# Sequence changes in a minibinder against a DUF4124 domain-containing protein

The target was a DUF4124 domain-containing protein from *Aeromonas*, and the binder was a minibinder of 79 residues. All structures were modelled and all judgements of binding were drawn from those models; nothing was measured.

Target sequence: MAVLLLGLLFQTVQATDCTYRKDSLGNTRYQCDDGKSGTLRKDSLGNVRDSQSGTTWRKESLGNVRSSEGTTYRKDSLGNVRVSRPSTGDTVTWRKDSLGNLRSSDGTTCRTNSLGQVRCDGPSTPPALLGQ

Starting design: DFEIRQRRTADGDTVRLNVTITFSDPDDLEDNQLELQLILDEAEAALAAAAPSAGSGARARLDAQSFTSRSATLRFEAQ

Predicted starting complex, target first:
Amino acid sequence: MAVLLLGLLFQTVQATDCTYRKDSLGNTRYQCDDGKSGTLRKDSLGNVRDSQSGTTWRKESLGNVRSSEGTTYRKDSLGNVRVSRPSTGDTVTWRKDSLGNLRSSDGTTCRTNSLGQVRCDGPSTPPALLGQ
Amino acid sequence: DFEIRQRRTADGDTVRLNVTITFSDPDDLEDNQLELQLILDEAEAALAAAAPSAGSGARARLDAQSFTSRSATLRFEAQ
Repeated sequence: MAVLLLGLLFQTVQATDCTYRKDSLGNTRYQCDDGKSGTLRKDSLGNVRDSQSGTTWRKESLGNVRSSEGTTYRKDSLGNVRVSRPSTGDTVTWRKDSLGNLRSSDGTTCRTNSLGQVRCDGPSTPPALLGQ
Repeated sequence: DFEIRQRRTADGDTVRLNVTITFSDPDDLEDNQLELQLILDEAEAALAAAAPSAGSGARARLDAQSFTSRSATLRFEAQ
């Protein structure tokens, strides 16, 4: 009896809440309920590093962005976004069609309805904030 | 500038991440896209790692989004 109750208490892991706030110096500080905290520091070239994870995102000469883990985003003059992820080895290009739907080179189509719900048909998900 | 609040929850074998971003200026989204991309990529990776099928290459999926001139709300899920 008591052992089962202790097991149930260990199953009640709380939701993790984090808050991020950018300061006037261009750094972003964050704190989470689980005690995790850190700073995203922006340097004079616009590169950003997370003090907690060590992950860095840098801007390259043509406006492309790359993470220290190898992920790249490339936006062209038409607003198309190419995403390269080393974990999959895939490169996927996202574009917005004339109806505002998001379409990818791997055949994924995503629609956002008037309630903000996103529904995708296909193997991938769009980069967050795409089309904004 | 901006503020982000994140809340991750679990519901059965689905984990969800709700992100609310508040901007001081309508241009802050575009001006801060690199920082926001970093934050969301790390949050999406953590969400996928928390999913029951993490060993099978689970990935976060964008499930909802809503934008105003001063805010963005995004919801991700992973299984």

The starting design met the target with two surfaces. Its first strand ran beside the target's strand at Thr16 to Lys22, joined by backbone hydrogen bonds, with binder Phe2 against the target's Lys22 and Thr28. Its first helix set Leu34 and Leu38 against the target's Val48 and Trp57, while Glu35 formed salt bridges with the target's Lys22 and Lys42. The third and fourth strands touched the target's Val118 and its C-terminal tail.

Each variant below was built on the best design so far, the baseline, and replaced it only if predicted to bind better.

## 1. Glu35 to Arg and Glu42 to Ala

This variant scored far below the baseline. In the baseline, helix residue Glu35 bridged the target's Lys22 and Lys42, while Glu42 hydrogen-bonded to the target's Ser53 and Thr55 despite lying near the acidic Asp50. The variant's model was too uncertain for its contacts to be read. Placing a positive Arg35 near two lysines probably contributed, though the pair was not separated.

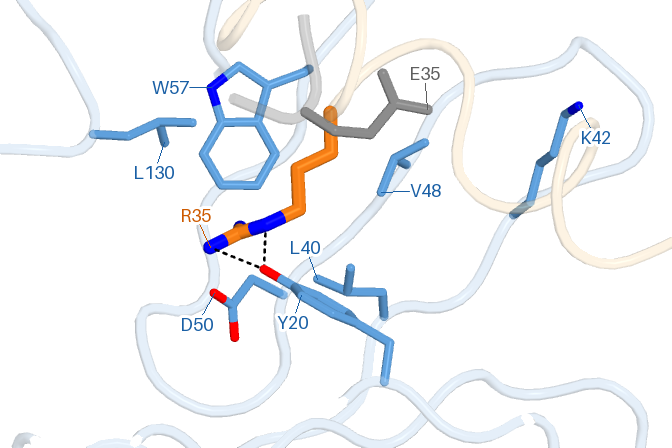
Glu35 to Arg in close-up, with the old side chain gray, the new one orange and target residues including Lys42, Val48 and Trp57 blue. Throughout, dashed lines are the polar contacts of just the one model drawn; some don't hold up in repeat predictions, and the text doesn't count them.

## 2. Gln6 to Lys and Leu38 to Val

The paired substitutions were predicted to weaken binding by a large margin. On the first strand, Lys6 kept the backbone hydrogen bond to the target's Cys18 and added one to Tyr20. On the helix, Leu38 had touched the target's Leu40, Val48 and Trp57; Val38 lost Val48. The smaller side chain may have filled this nonpolar patch less well, but the binder also shifted, and neither change was tested alone.

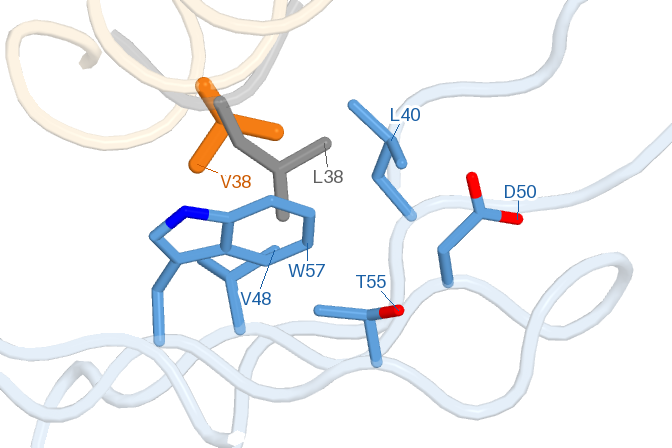
Leu38 to Val in close-up, with target residues Leu40, Val48, Asp50, Thr55 and Trp57.

## 3. Phe2 to Trp and Leu62 to Glu

Predicted binding was worse than the baseline's. Trp2, on the first strand, still lay against the target's Lys22 and Thr28 but lost the backbone hydrogen bond to Lys22. On the third strand, Leu62 had rested on the target's Val118, whereas Glu62 had no steady contact. A charged side chain is a poor match for valine, which may explain part of the loss.

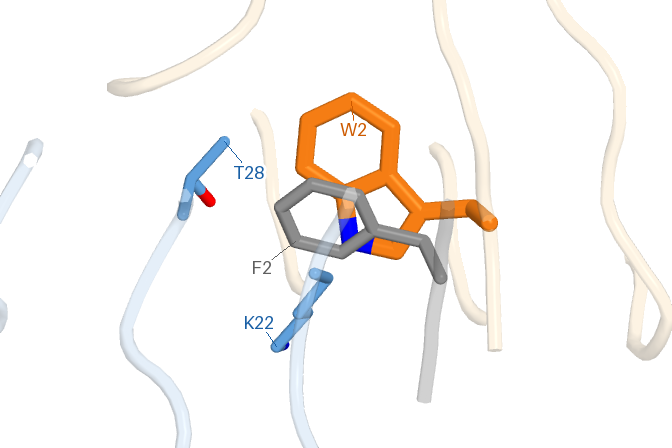
Phe2 to Trp in close-up, with target residues Lys22 and Thr28.

## 4. Ala10 to Val and Leu29 to Arg

This variant scored above the baseline, so Val10 and Arg29 were carried forward. The direct contacts do not explain why. Val10, on the first strand, only grazed the target's Thr12, and Arg29, on the helix, gave up Leu29's contacts with the target's Leu129 and Gln132. Elsewhere, binder Asp1 gained contact with the target's Arg21 and a hydrogen bond to the backbone of Lys22, while Phe2 paired with Tyr20 instead of Lys22.

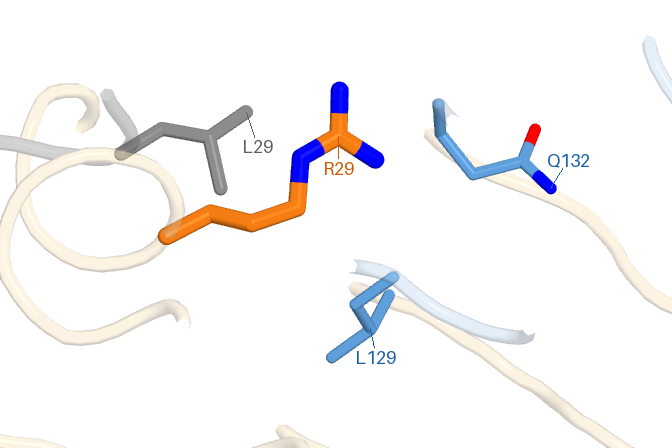
Leu29 to Arg in close-up, with target residues Leu129 and Gln132.

## 5. Phe2 to Arg

Alone, this substitution was predicted to weaken binding greatly. In the new baseline Phe2 lay against the target's Tyr20 and shared a backbone hydrogen bond with it. Arg2 lost both and sat close to the target's Lys22, where two positive charges would be expected to repel. Asp1 also lost its contacts with the target's Arg21 and Lys22.

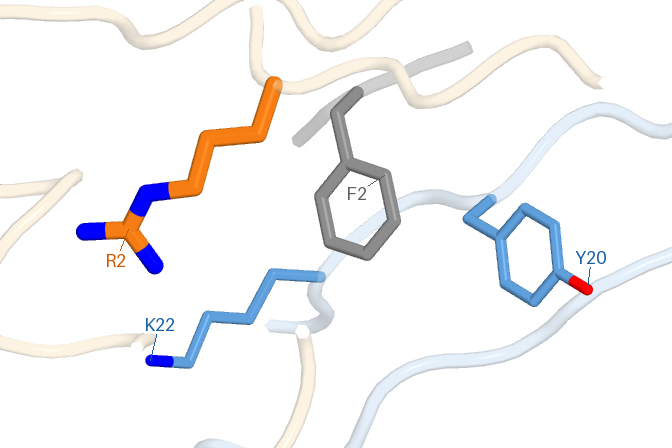
Phe2 to Arg in close-up, with target residues Tyr20 and Lys22.

## 6. Asp1 to Gln and Arg61 to Asn

The variant scored below the baseline. Asp1, at the binder's start, had touched the target's Arg21 and hydrogen-bonded to the backbone of Lys22; Gln1 kept Arg21, now with a hydrogen bond, but lost Lys22. Arg61, on the third strand, had reached the target's Gly122 and Pro123, whereas Asn61 met Thr125. Losing a negative charge beside two basic residues may have hurt, although the two substitutions cannot be separated.

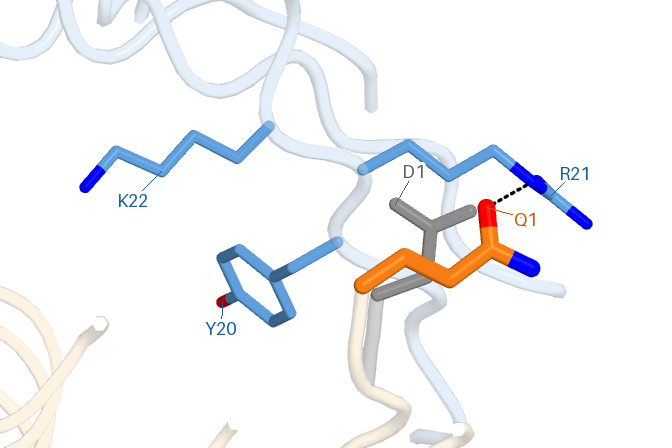
Asp1 to Gln in close-up, with target residues Tyr20, Arg21 and Lys22.

## 7. Gln33 to Trp

Predicted binding was essentially unchanged, and the baseline stood. Helix residue Gln33 had made only marginal contact with the target's Leu129. Trp33 reached the target's Tyr73, Lys75 and Val81, but the binder shifted and Asp1 lost its contacts with Arg21 and Lys22. The large aromatic ring's new contacts may have been offset by such losses.

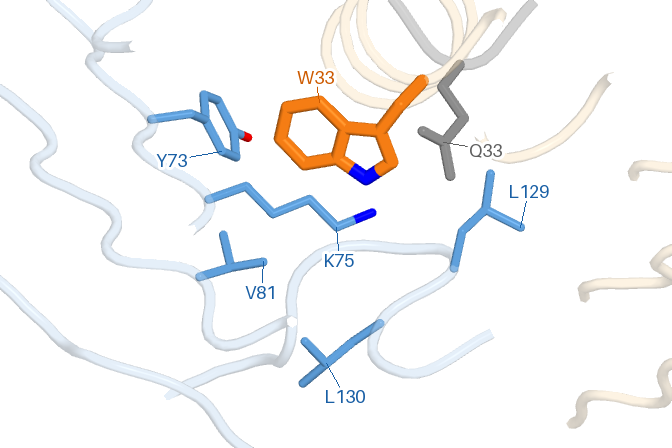
Gln33 to Trp in close-up, with target residues Tyr73, Lys75, Val81, Leu129 and Leu130.

## 8. Asp63 to Val

This single substitution was predicted to strengthen binding, and Val63 joined the baseline. The residue lies on the third strand, where its backbone hydrogen bond moved from the target's Cys120 to Val118 as the binder shifted. Phe2 also returned to the target's Lys22 and Thr28. An uncharged, nonpolar side chain may suit this strand better than aspartate, though the shift makes the cause hard to pin down.

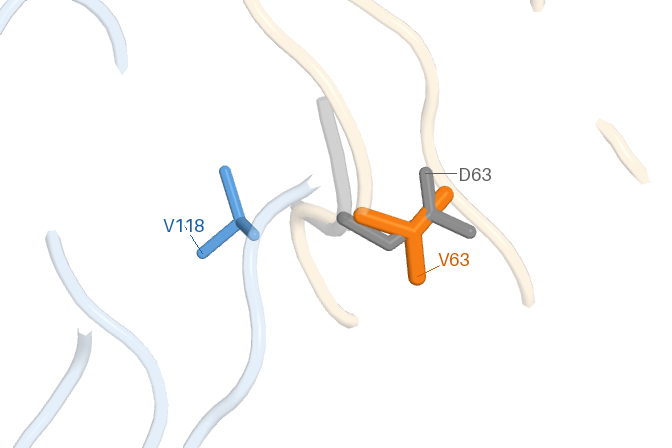
Asp63 to Val in close-up, with the old binder laid onto the new pose and target residue Val118.

## 9. Glu35 to Lys and Gln65 to Leu

The variant scored far below the baseline. Lys35 lost the salt bridges with the target's Lys22 and Lys42, hydrogen-bonding instead to Thr28 and the backbone of Gly26. On the third strand, Leu65 kept contact with the target's Val118, but its backbone pairing moved there from Gly116. As with Arg35, a positive charge facing the lysines probably counted against the design, though Leu65 may have contributed.

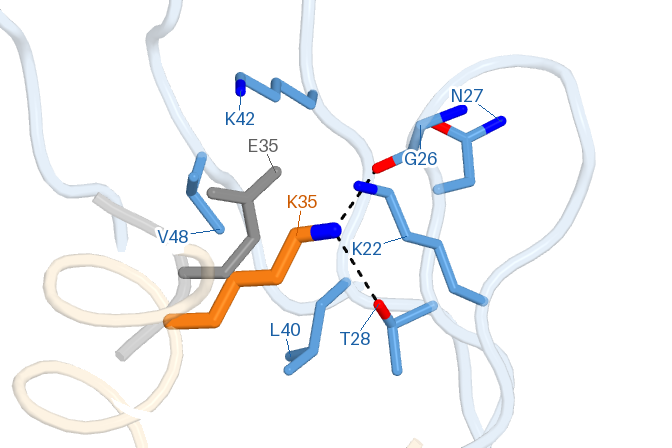
Glu35 to Lys in close-up, with target residues including Lys22, Gly26, Thr28 and Lys42.

## 10. Gln6 to Ser and Asp41 to Glu

This pair was predicted to bind better, and both substitutions were carried forward. Ser6 kept the first strand's backbone hydrogen bond to the target's Cys18 but lost Gln6's contact with Tyr20. On the helix, Asp41 had touched only the target's Trp57; Glu41 added Tyr73, with a hydrogen bond, and a salt bridge with Arg85. The longer acidic side chain offers a plausible reason for the gain, though Ser6 was not tested separately.

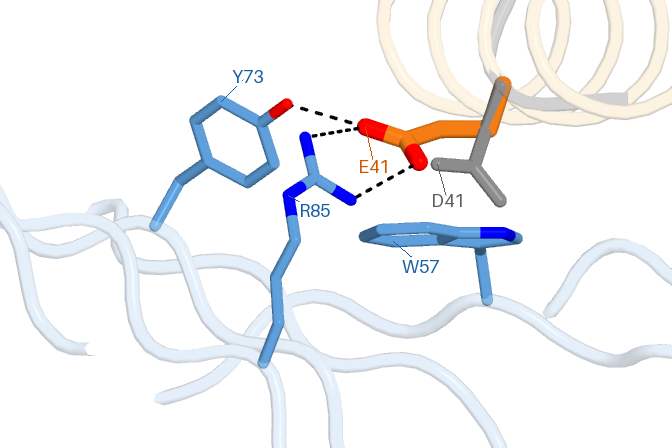
Asp41 to Glu in close-up, with target residues Trp57, Tyr73 and Arg85.

## 11. Ile4 to Phe and Glu41 to Asp

Predicted binding fell below the baseline's. Phe4 reproduced Ile4's contact and backbone pairing with the target's Tyr20 on the first strand. Asp41 kept a hydrogen bond to the target's Tyr73 but lost Trp57 and the salt bridge with Arg85. The shorter acid's reduced reach is the likelier cause, yet Phe4 cannot be excluded.

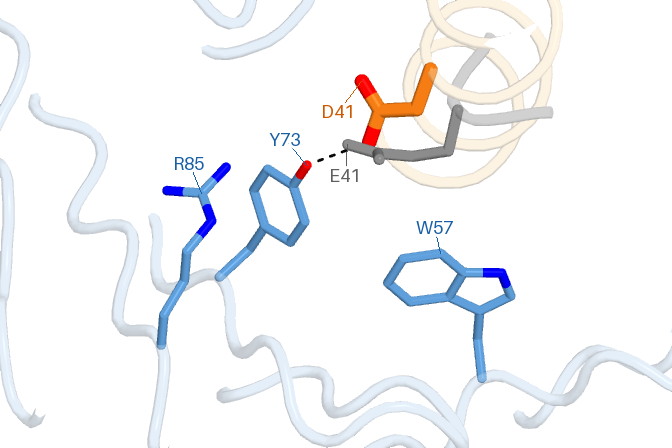
Glu41 to Asp in close-up, with target residues Trp57, Tyr73 and Arg85.

## 12. Glu42 to Arg

This variant scored far below the baseline, which the local contacts do not explain. Glu42, on the helix, had sat near the like-charged Asp50 of the target while hydrogen-bonding to Ser53. Arg42 kept that hydrogen bond, formed a salt bridge with Asp50 and touched Trp57. Elsewhere, Glu35 lost contact with the target's Leu40, and Gln37 with Val65.

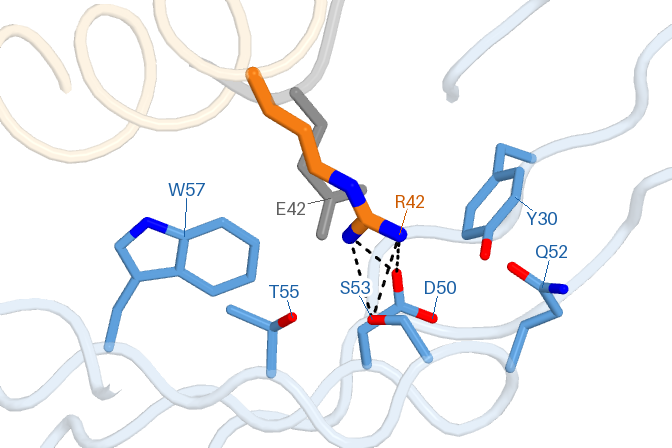
Glu42 to Arg in close-up, with target residues including Asp50, Ser53 and Trp57.

## 13. Glu42 to Arg and Phe76 to Tyr

Again the variant was predicted to bind far worse. Arg42 formed the salt bridge with the target's Asp50 but no longer bonded to Ser53. On the fourth strand, Phe76 had touched the target's Ala128, whereas Tyr76 met Thr125. Since Arg42 alone had brought a large loss, the effect of Tyr76 remained unclear.

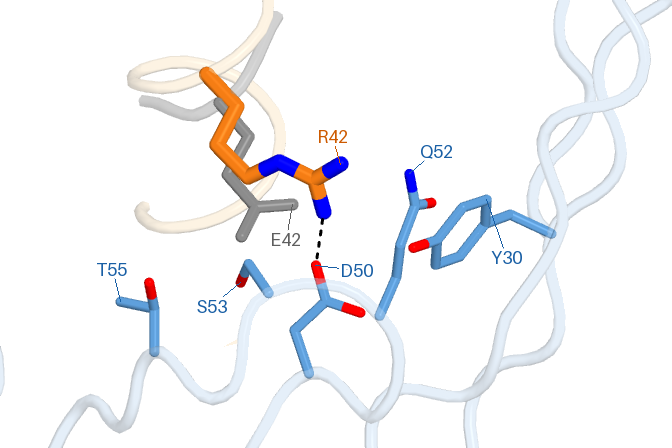
Glu42 to Arg, made alongside Phe76 to Tyr, in close-up with target residues including Asp50, Ser53 and Thr55.

## 14. Leu36 to Val

The variant scored level with the baseline, which was retained. Leu36, on the helix, had no steady contact with the target, and Val36 only brushed Leu129. Exchanging one nonpolar side chain for a slightly smaller one at so quiet a position would be expected to matter little.

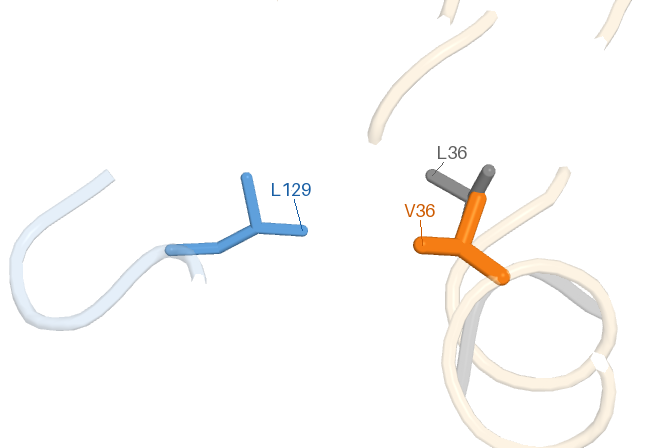
Leu36 to Val in close-up, with target residue Leu129.

## 15. Ala64 to Tyr

No real change in binding was predicted, and Ala64 stayed. This third-strand residue had lightly touched the target's Gly116, Gln117 and Val118; Tyr64 made firmer contact with Gly116 alone. The larger aromatic side chain apparently found little more to hold, as glycine offers no side chain.

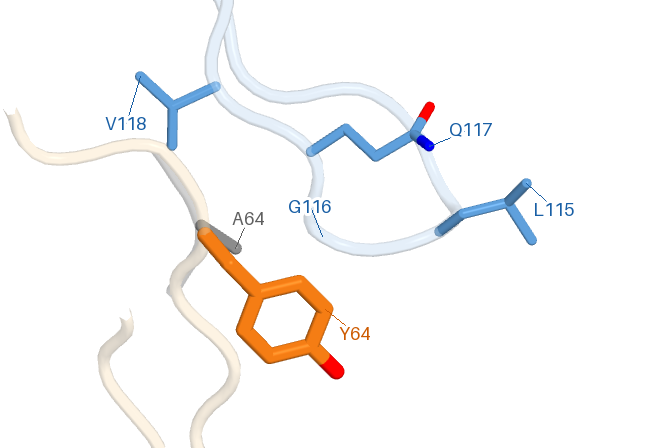
Ala64 to Tyr in close-up, with target residues Leu115, Gly116, Gln117 and Val118.

## 16. Glu42 to Arg and Val63 to Arg

Together these substitutions were predicted to weaken binding greatly. Arg42 again bridged the target's Asp50 and also reached Tyr20 and Tyr30. On the third strand, Arg63 gained a salt bridge with the target's Asp121, while its backbone pairing moved from Val118 to Cys120. The binder shifted, and Thr9 lost the target's Ala15. Arg42 alone had been similarly damaging, so Arg63's share is unknown.

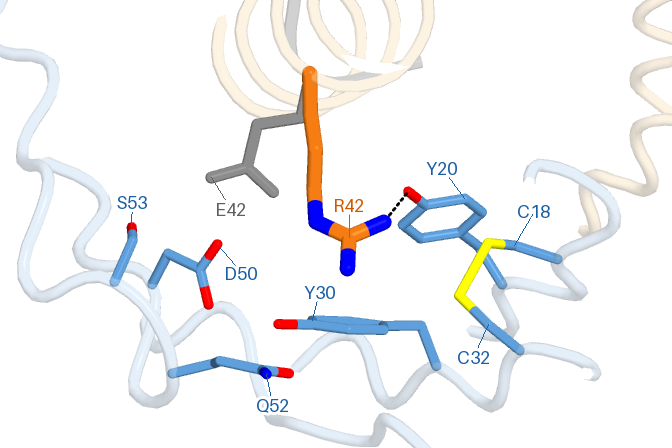
Glu42 to Arg, made alongside Val63 to Arg, in close-up with target residues including Tyr20, Tyr30 and Asp50.

## The final design

The best design was the variant from section 10, carrying Ser6, Val10, Arg29, Glu41 and Val63. It scored far above the starting design.

Final design: DFEIRSRRTVDGDTVRLNVTITFSDPDDREDNQLELQLILEEAEAALAAAAPSAGSGARARLVAQSFTSRSATLRFEAQ

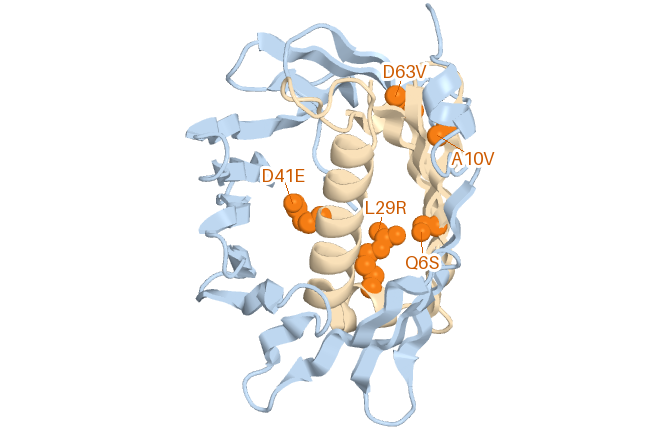
The whole final complex, with the target pale blue, the binder pale orange and the side chains that differ from the start shown as orange spheres.

## What this target wants from a binder

The predictions favored a first strand paired with the target's Thr16 to Tyr20, with a nonpolar aromatic residue at position 2. Arginine there, beside the target's Lys22, was costly on its own. An acid at position 1 suited the nearby Arg21 and Lys22, though its replacement was tested only alongside another change.

On the helix, position 35 called for an acid facing the target's Lys22 and Lys42; both basic replacements accompanied large losses, each with a second substitution. Position 38 appeared to want a full-sized nonpolar side chain against Leu40, Val48 and Trp57, with similar doubt. Glutamate looked better than aspartate at position 41, near Tyr73 and Arg85, but always in paired changes. Arginine at position 42 was best avoided: it lost heavily even alone, despite its salt bridge with Asp50, a reminder that one attractive contact does not guarantee a better prediction.

On the third strand, valine was favored over aspartate at position 63, and a nonpolar residue at position 62 suited Val118, though glutamate there was never tested alone. Positions 33, 36 and 64 tolerated the changes tried, so they offered little leverage. The benefit seen with Val10 and Arg29 remained unexplained and should not be turned into a rule.